Engineer: A helix-borne tryptophan stands out at this site on a BRCT domain-containing protein from Lentinula. The binder is an antibody Fv.

Target: MLFKDLKGCFSPLISASVLSCWVQNGGAIMQYEPEFFHTSCFFCAGMDDPWVKQLSEKSVTVLHASWVSRCVEKQFSCDS

Starting Fv: VH: QVQLQESGAEVMKPGASVKISCKATGYAFTYFKIEWMKQRPGGGLEYIGEIRLYDGSTYYNEKFKGKATFTADTSSNTAYMQLSSLTSEDSAVYYCARSWNNIDYWGQGTTLTVSS VL: DIELTQSPATLSVTPGDSVSLSCRASQSVEVVLHWYQQKSHEPPRLLIKYAKTLESGIPSRFSGSGSGTDFTLSINSVETEDFGMYFCGQNYDKPLTFGGGTKLEIK

How do they meet?

Analyst: Every structure and binding outcome here is predicted, not measured. Numbering is sequential along each chain, with binder residues marked HC (heavy chain) or LC (light chain) and target residues unmarked. HC loops cover that tryptophan, Trp51, plus Pro12 and Tyr32. The LC lies along the helix spanning Ala16 to Gln24.

Engineer: Rank HC p.Tyr31Met + p.Tyr54Phe against the start.

Analyst: The variant is predicted to bind more strongly and becomes the working design. In CDR-H1, HC Met31 keeps the contacts with Tyr32 and Gln54 and adds Trp51. In CDR-H2, HC Phe54 extends its packing from Pro12 to Leu13 and Pro50. Both replacements shed a hydroxyl, which plausibly suits this greasy patch, though their contributions cannot be separated.

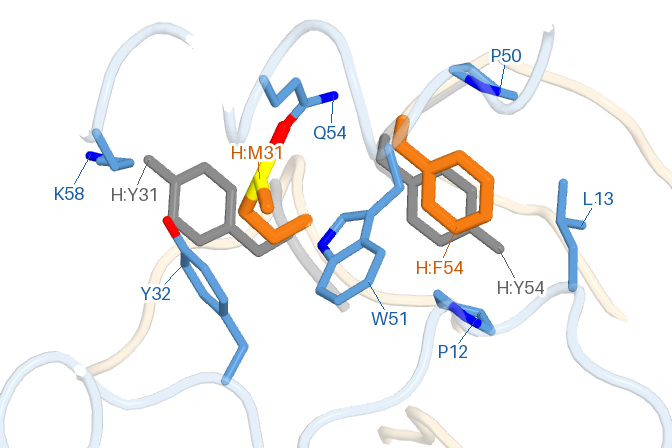
HC p.Tyr31Met + p.Tyr54Phe near Pro12, Tyr32 and Trp51, with old side chains gray, new ones orange and target residues blue. These views use one predicted model apiece and draw its polar contacts as dashes; the text follows the consensus of the predictions, so the two can differ.

Engineer: Is LC p.Val32Ile likely to make the binder stickier?

Analyst: No, predicted binding is about the same, so valine stays. This CDR-L1 residue trades Ala16 for Leu19 and Ser20, while LC Tyr50 loses Leu19. The extra carbon seems merely to redistribute the packing.

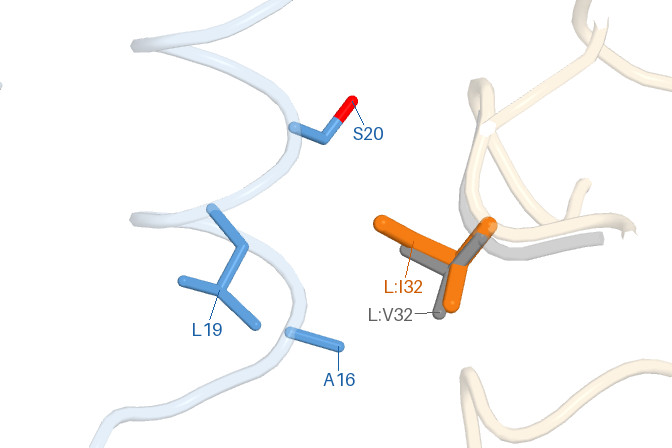
LC p.Val32Ile with Ala16, Leu19 and Ser20.

Engineer: Does LC p.Tyr50Val impair binding?

Analyst: Yes, modelled binding is impaired, and tyrosine is retained. From CDR-L2, its ring covers Leu19, Val23 and Ile29, whereas valine reaches only Val23. Being hydrophobic is apparently insufficient without the length to span this patch.

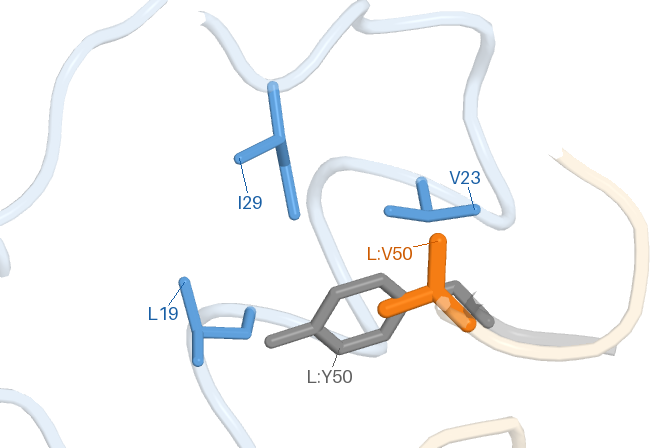
LC p.Tyr50Val facing Leu19, Val23 and Ile29.

Engineer: Up, down or flat for LC p.Glu30Thr?

Analyst: Down in the prediction, so glutamate stays. In CDR-L1, it rests against Ser17 and Ser20 and hydrogen-bonds to both. Threonine keeps only the Ser20 bond, and the LC Val31 backbone loses its own bond to Ser20. The shorter side chain probably cannot bridge the serines.

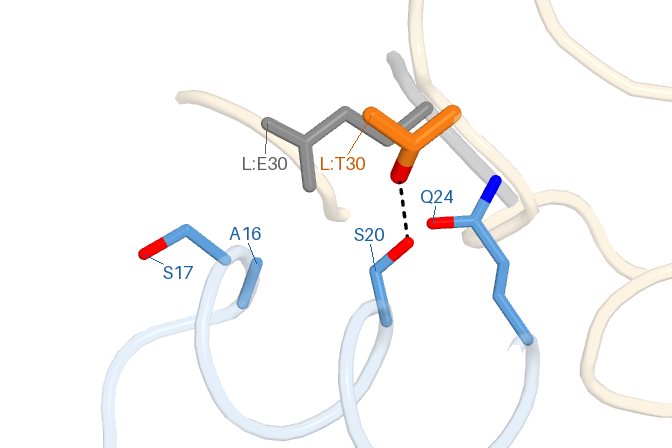
LC p.Glu30Thr beside Ser17 and Ser20.

Engineer: Does LC p.Val31Ile + p.Tyr92Lys outperform the working design?

Analyst: No, it is predicted to underperform, and neither substitution is kept. LC Ile31 repeats valine's contacts with Ser20, Val23 and Gln24. In CDR-L3, LC Tyr92 lies against Ala16, but lysine only grazes Ala16 and Ser17. That loss may matter, although the pairing leaves the cause uncertain.

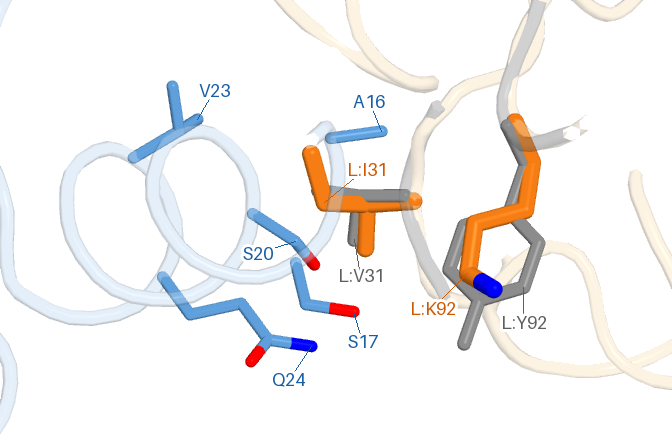
LC p.Val31Ile + p.Tyr92Lys along Ala16, Ser20 and Val23.

Engineer: Does HC p.Met31Phe + p.Phe54Tyr weaken or strengthen the grip?

Analyst: It weakens the computed grip, so the working design stands. HC Phe31 keeps Tyr32 and Gln54 but misses Trp51, and HC Tyr54 keeps Pro12 and Leu13 but misses Pro50. Flexible methionine may settle against the tryptophan more easily than a rigid ring does.

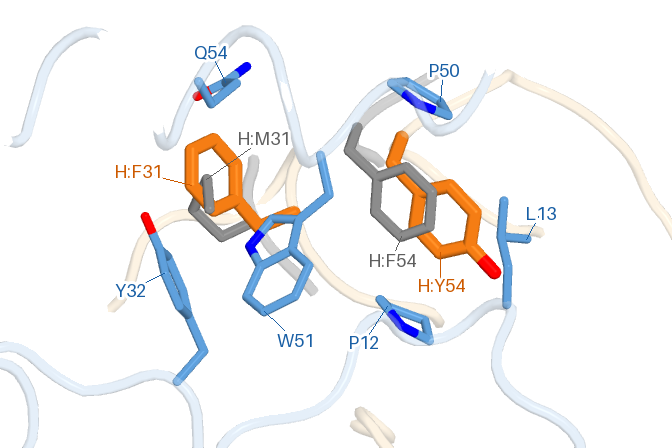
HC p.Met31Phe + p.Phe54Tyr around Pro12, Pro50 and Trp51.

Engineer: Which binds more strongly, HC p.Met31Tyr + LC p.Val32Asn or the working design?

Analyst: The working design, by a wide predicted margin, so it stays. Once more a ring at HC position 31 loses Trp51. LC Asn32 replaces valine's packing against Ala16 with a hydrogen bond to its backbone. That bond may not repay the cost of taking an amide out of water, but either substitution could contribute.

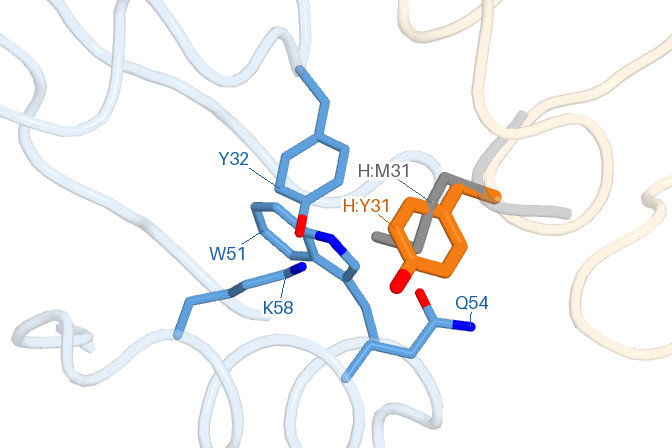
HC p.Met31Tyr near Tyr32, Trp51 and Gln54.

Engineer: Would HC p.Asn101Ser + LC p.Tyr50Gly be stickier?

Analyst: No, it is predicted to be far less sticky and is dropped. In CDR-H3, HC Asn101 bonds to the backbone of Phe10 and Ser11 and touches Leu19, while LC Tyr50 covers its hydrophobic patch. The variant cannot be placed reliably on the target, so its contacts are unknown. Shortening both side chains plausibly removes two supports at once.

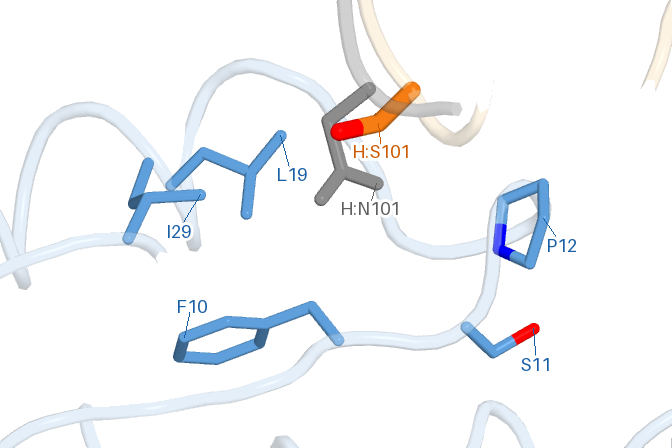
HC p.Asn101Ser near Phe10, Ser11 and Leu19, with the variant superimposed on the earlier design's pose.

Engineer: Does HC p.Asn102Leu harm binding?

Analyst: No, predicted binding is left intact, without improving, so asparagine remains. Both side chains only brush Gln31 from CDR-H3, which may explain why polarity matters little here.

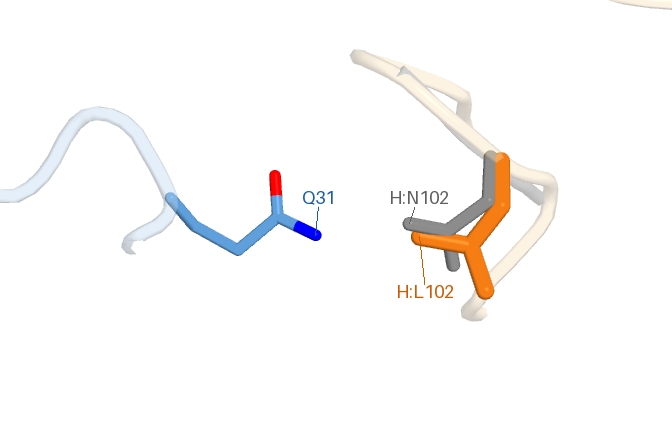
HC p.Asn102Leu beside Gln31.

Engineer: Which way does HC p.Asp55Asn + LC p.Tyr92Pro move binding?

Analyst: Down, as modelled, and the pair is discarded. HC position 55, in CDR-H2, still meets Pro50, and LC position 92 still meets Ala16, so the contacts do not explain the decline. Losing a charge or constraining the loop with proline could be responsible.

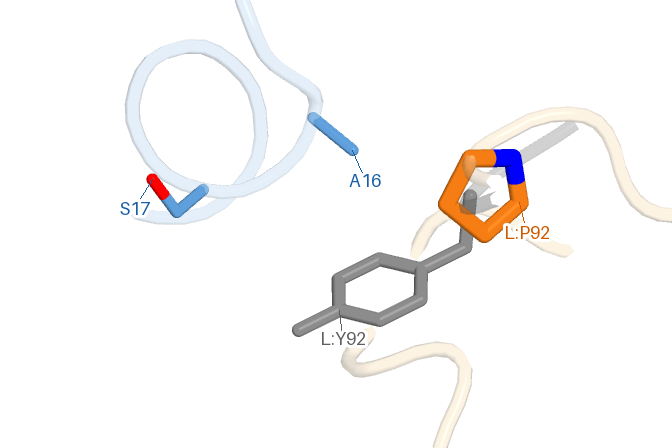
LC p.Tyr92Pro near Ala16 and Ser17.

Engineer: Does HC p.Asp104Glu + LC p.Tyr50Met beat the working design?

Analyst: No, they are predicted to perform alike, so nothing is carried forward. In CDR-H3, HC Asp104 hydrogen-bonds to Gln31, which glutamate hardly reaches. LC Met50 preserves packing with Leu19, Val23 and Ile29. Given the valine result, reach seems more important there than aromaticity, though the paired effects could offset each other.

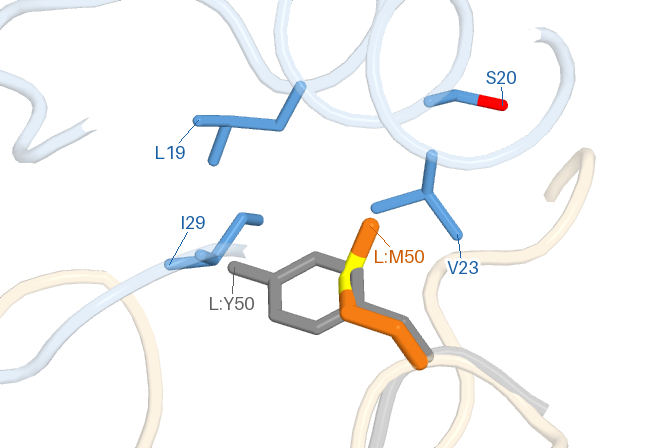
LC p.Tyr50Met facing Leu19, Val23 and Ile29.

Engineer: What does LC p.Asn91Arg + p.Tyr92Ile do to the grip?

Analyst: The expected grip is essentially unchanged, as is the working design. LC position 91 skims Ala16 either way, and LC Ile92 packs there as tyrosine does. LC Val32 gains Ser20, while HC Asn101 loses its bonds to Phe10 and Ser11, and LC Val31 its bond to Ser20. The contacts alone do not explain the tie.

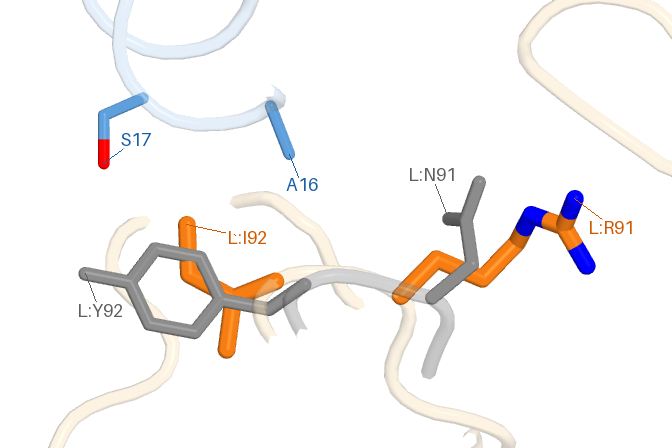
LC p.Asn91Arg + p.Tyr92Ile beside Ala16 and Ser17.

Engineer: How does HC p.Ser57Lys + p.Asn102Tyr rank?

Analyst: It appears stronger in the prediction and becomes the working design. HC position 57, in CDR-H2, has no persistent target contact with either residue. HC Tyr102 packs against Gln31 and hydrogen-bonds to it, where asparagine made only glancing contact. HC Ala28 gains Tyr32 and the HC Met31 backbone bonds to Trp51, while the bonds from HC Asn101 to Ser11 and LC Val31 to Ser20 disappear. Closer engagement around Gln31 and Tyr32 may help, but neither substitution can take sole credit.

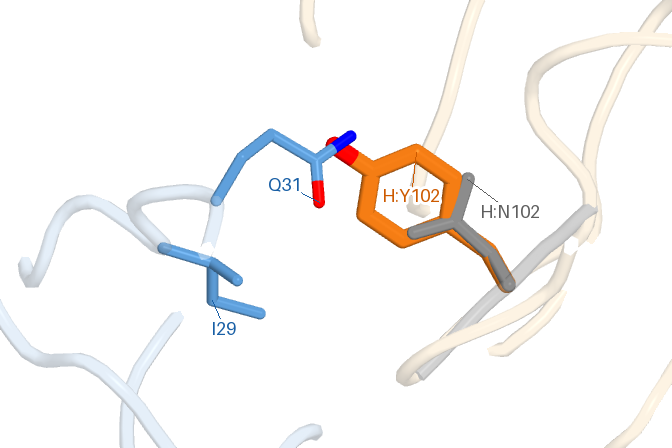
HC p.Asn102Tyr near Ile29 and Gln31.

Engineer: Is HC p.Trp100Gln likely to be stickier?

Analyst: Yes, far stickier by prediction, and it joins the working design. In CDR-H3, tryptophan packs against Cys9, Phe10, Pro12, Tyr32 and Trp51, with a bond to the Phe10 backbone. Glutamine keeps that bond and the Pro12 and Trp51 packing. It adds a bond to the Tyr32 backbone, and engages Gln31 through packing and its own backbone.

Nearby, HC Phe32 gains Gln31, and HC Asn101 gains Ile29 and a backbone bond to Gln31, although the salt bridge from HC Arg98 to Glu33 is lost. A slim amide, able to both donate and accept hydrogen bonds, probably matches these backbone groups better and lets the loop settle in.

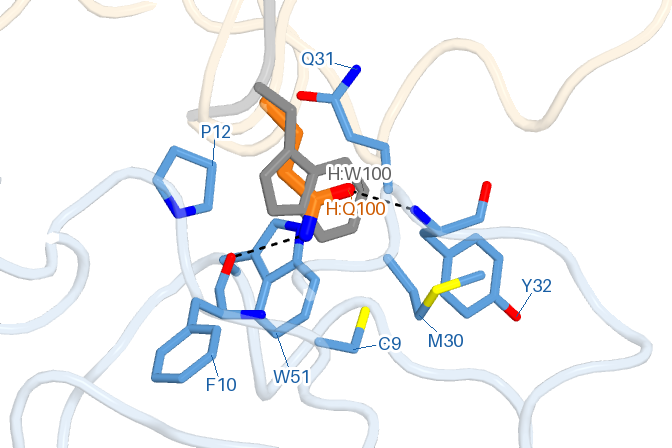
HC p.Trp100Gln among Phe10, Gln31, Tyr32 and Trp51.

Engineer: Is binding impaired by HC p.Asp55Glu + p.Asn101His?

Analyst: Yes, predicted binding suffers, so both are left behind. HC Glu55 still meets Pro50. Histidine keeps asparagine's hydrogen bonds, adds one to Ser11, and trades Ile29 packing for Phe10, Pro12 and Ile14. The Glu33 salt bridge returns, among other gains, but HC Ala28, Lys33 and Arg52 lose Tyr32, Pro12 and Leu13, respectively. The added bulk may shift the loops, making local gains costly elsewhere.

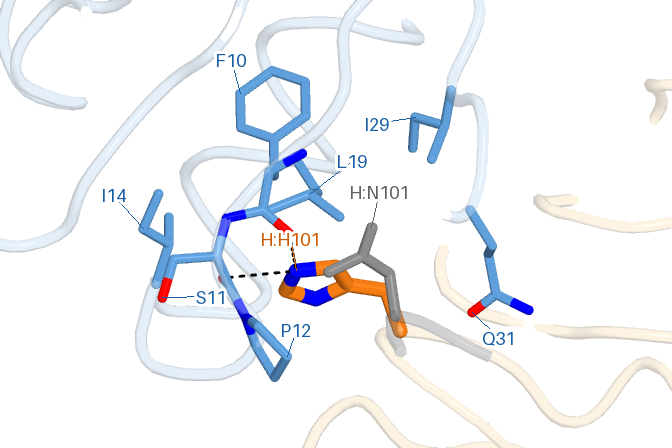
HC p.Asn101His near Phe10, Pro12, Leu19 and Ile29.

Engineer: Does HC p.Tyr102Leu send binding up, down or neither?

Analyst: The prediction is flat, and tyrosine stays. Leucine gives up the packing and backbone bond with Gln31. HC Phe32 and Gln100 also lose contacts with Gln31, and HC Asn101 loses Ile29 but regains Ser11. Tyrosine thus looks dispensable here, a further reason not to credit it alone for the earlier gain.

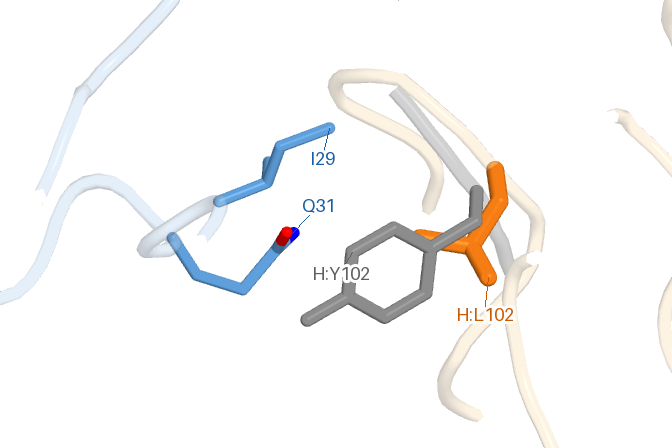
HC p.Tyr102Leu near Ile29 and Gln31.

Engineer: Which design is best overall?

Analyst: The one carrying HC p.Tyr31Met + p.Tyr54Phe + p.Ser57Lys + p.Trp100Gln + p.Asn102Tyr, with the original LC. It is predicted to bind far better than the start, with a confidently modelled interface.

Final Fv: VH: QVQLQESGAEVMKPGASVKISCKATGYAFTMFKIEWMKQRPGGGLEYIGEIRLFDGKTYYNEKFKGKATFTADTSSNTAYMQLSSLTSEDSAVYYCARSQNYIDYWGQGTTLTVSS VL: DIELTQSPATLSVTPGDSVSLSCRASQSVEVVLHWYQQKSHEPPRLLIKYAKTLESGIPSRFSGSGSGTDFTLSINSVETEDFGMYFCGQNYDKPLTFGGGTKLEIK

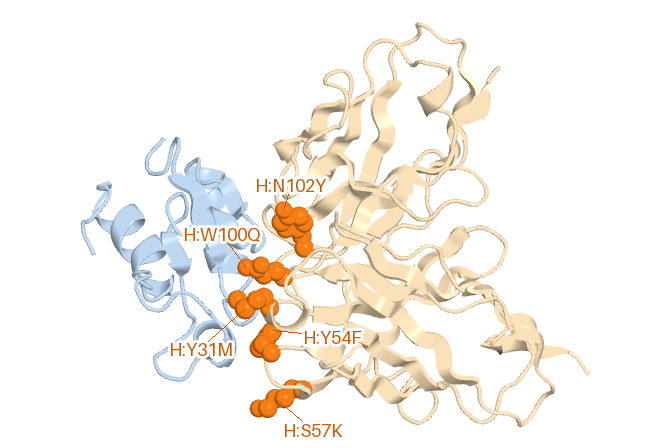
The final complex, with the target pale blue, the binder pale orange and side chains that differ from the start as orange spheres.

Engineer: What does this target want from a binder?

Analyst: The predictions favor polar side chains against its backbone, flanked by hydrophobic packing. Glutamine at HC position 100, bridging the backbone of Phe10 and Tyr32, is the clearest gain, with HC Asn101 alongside. Flexible HC Met31 and nonpolar HC Phe54 are favored together around Trp51 and Pro50. LC position 50 appears to need a long hydrophobic side chain across Leu19, Val23 and Ile29, and LC position 30 one that reaches both Ser17 and Ser20, as glutamate does. HC position 102 is tolerant.

The predictions disfavor tryptophan at HC position 100, valine at LC position 50 and threonine at LC position 30. Rings at HC position 31, replacements for HC Asp55 or Asn101, asparagine at LC position 32, and lysine or proline at LC position 92 also warrant caution, although that evidence comes only from paired substitutions.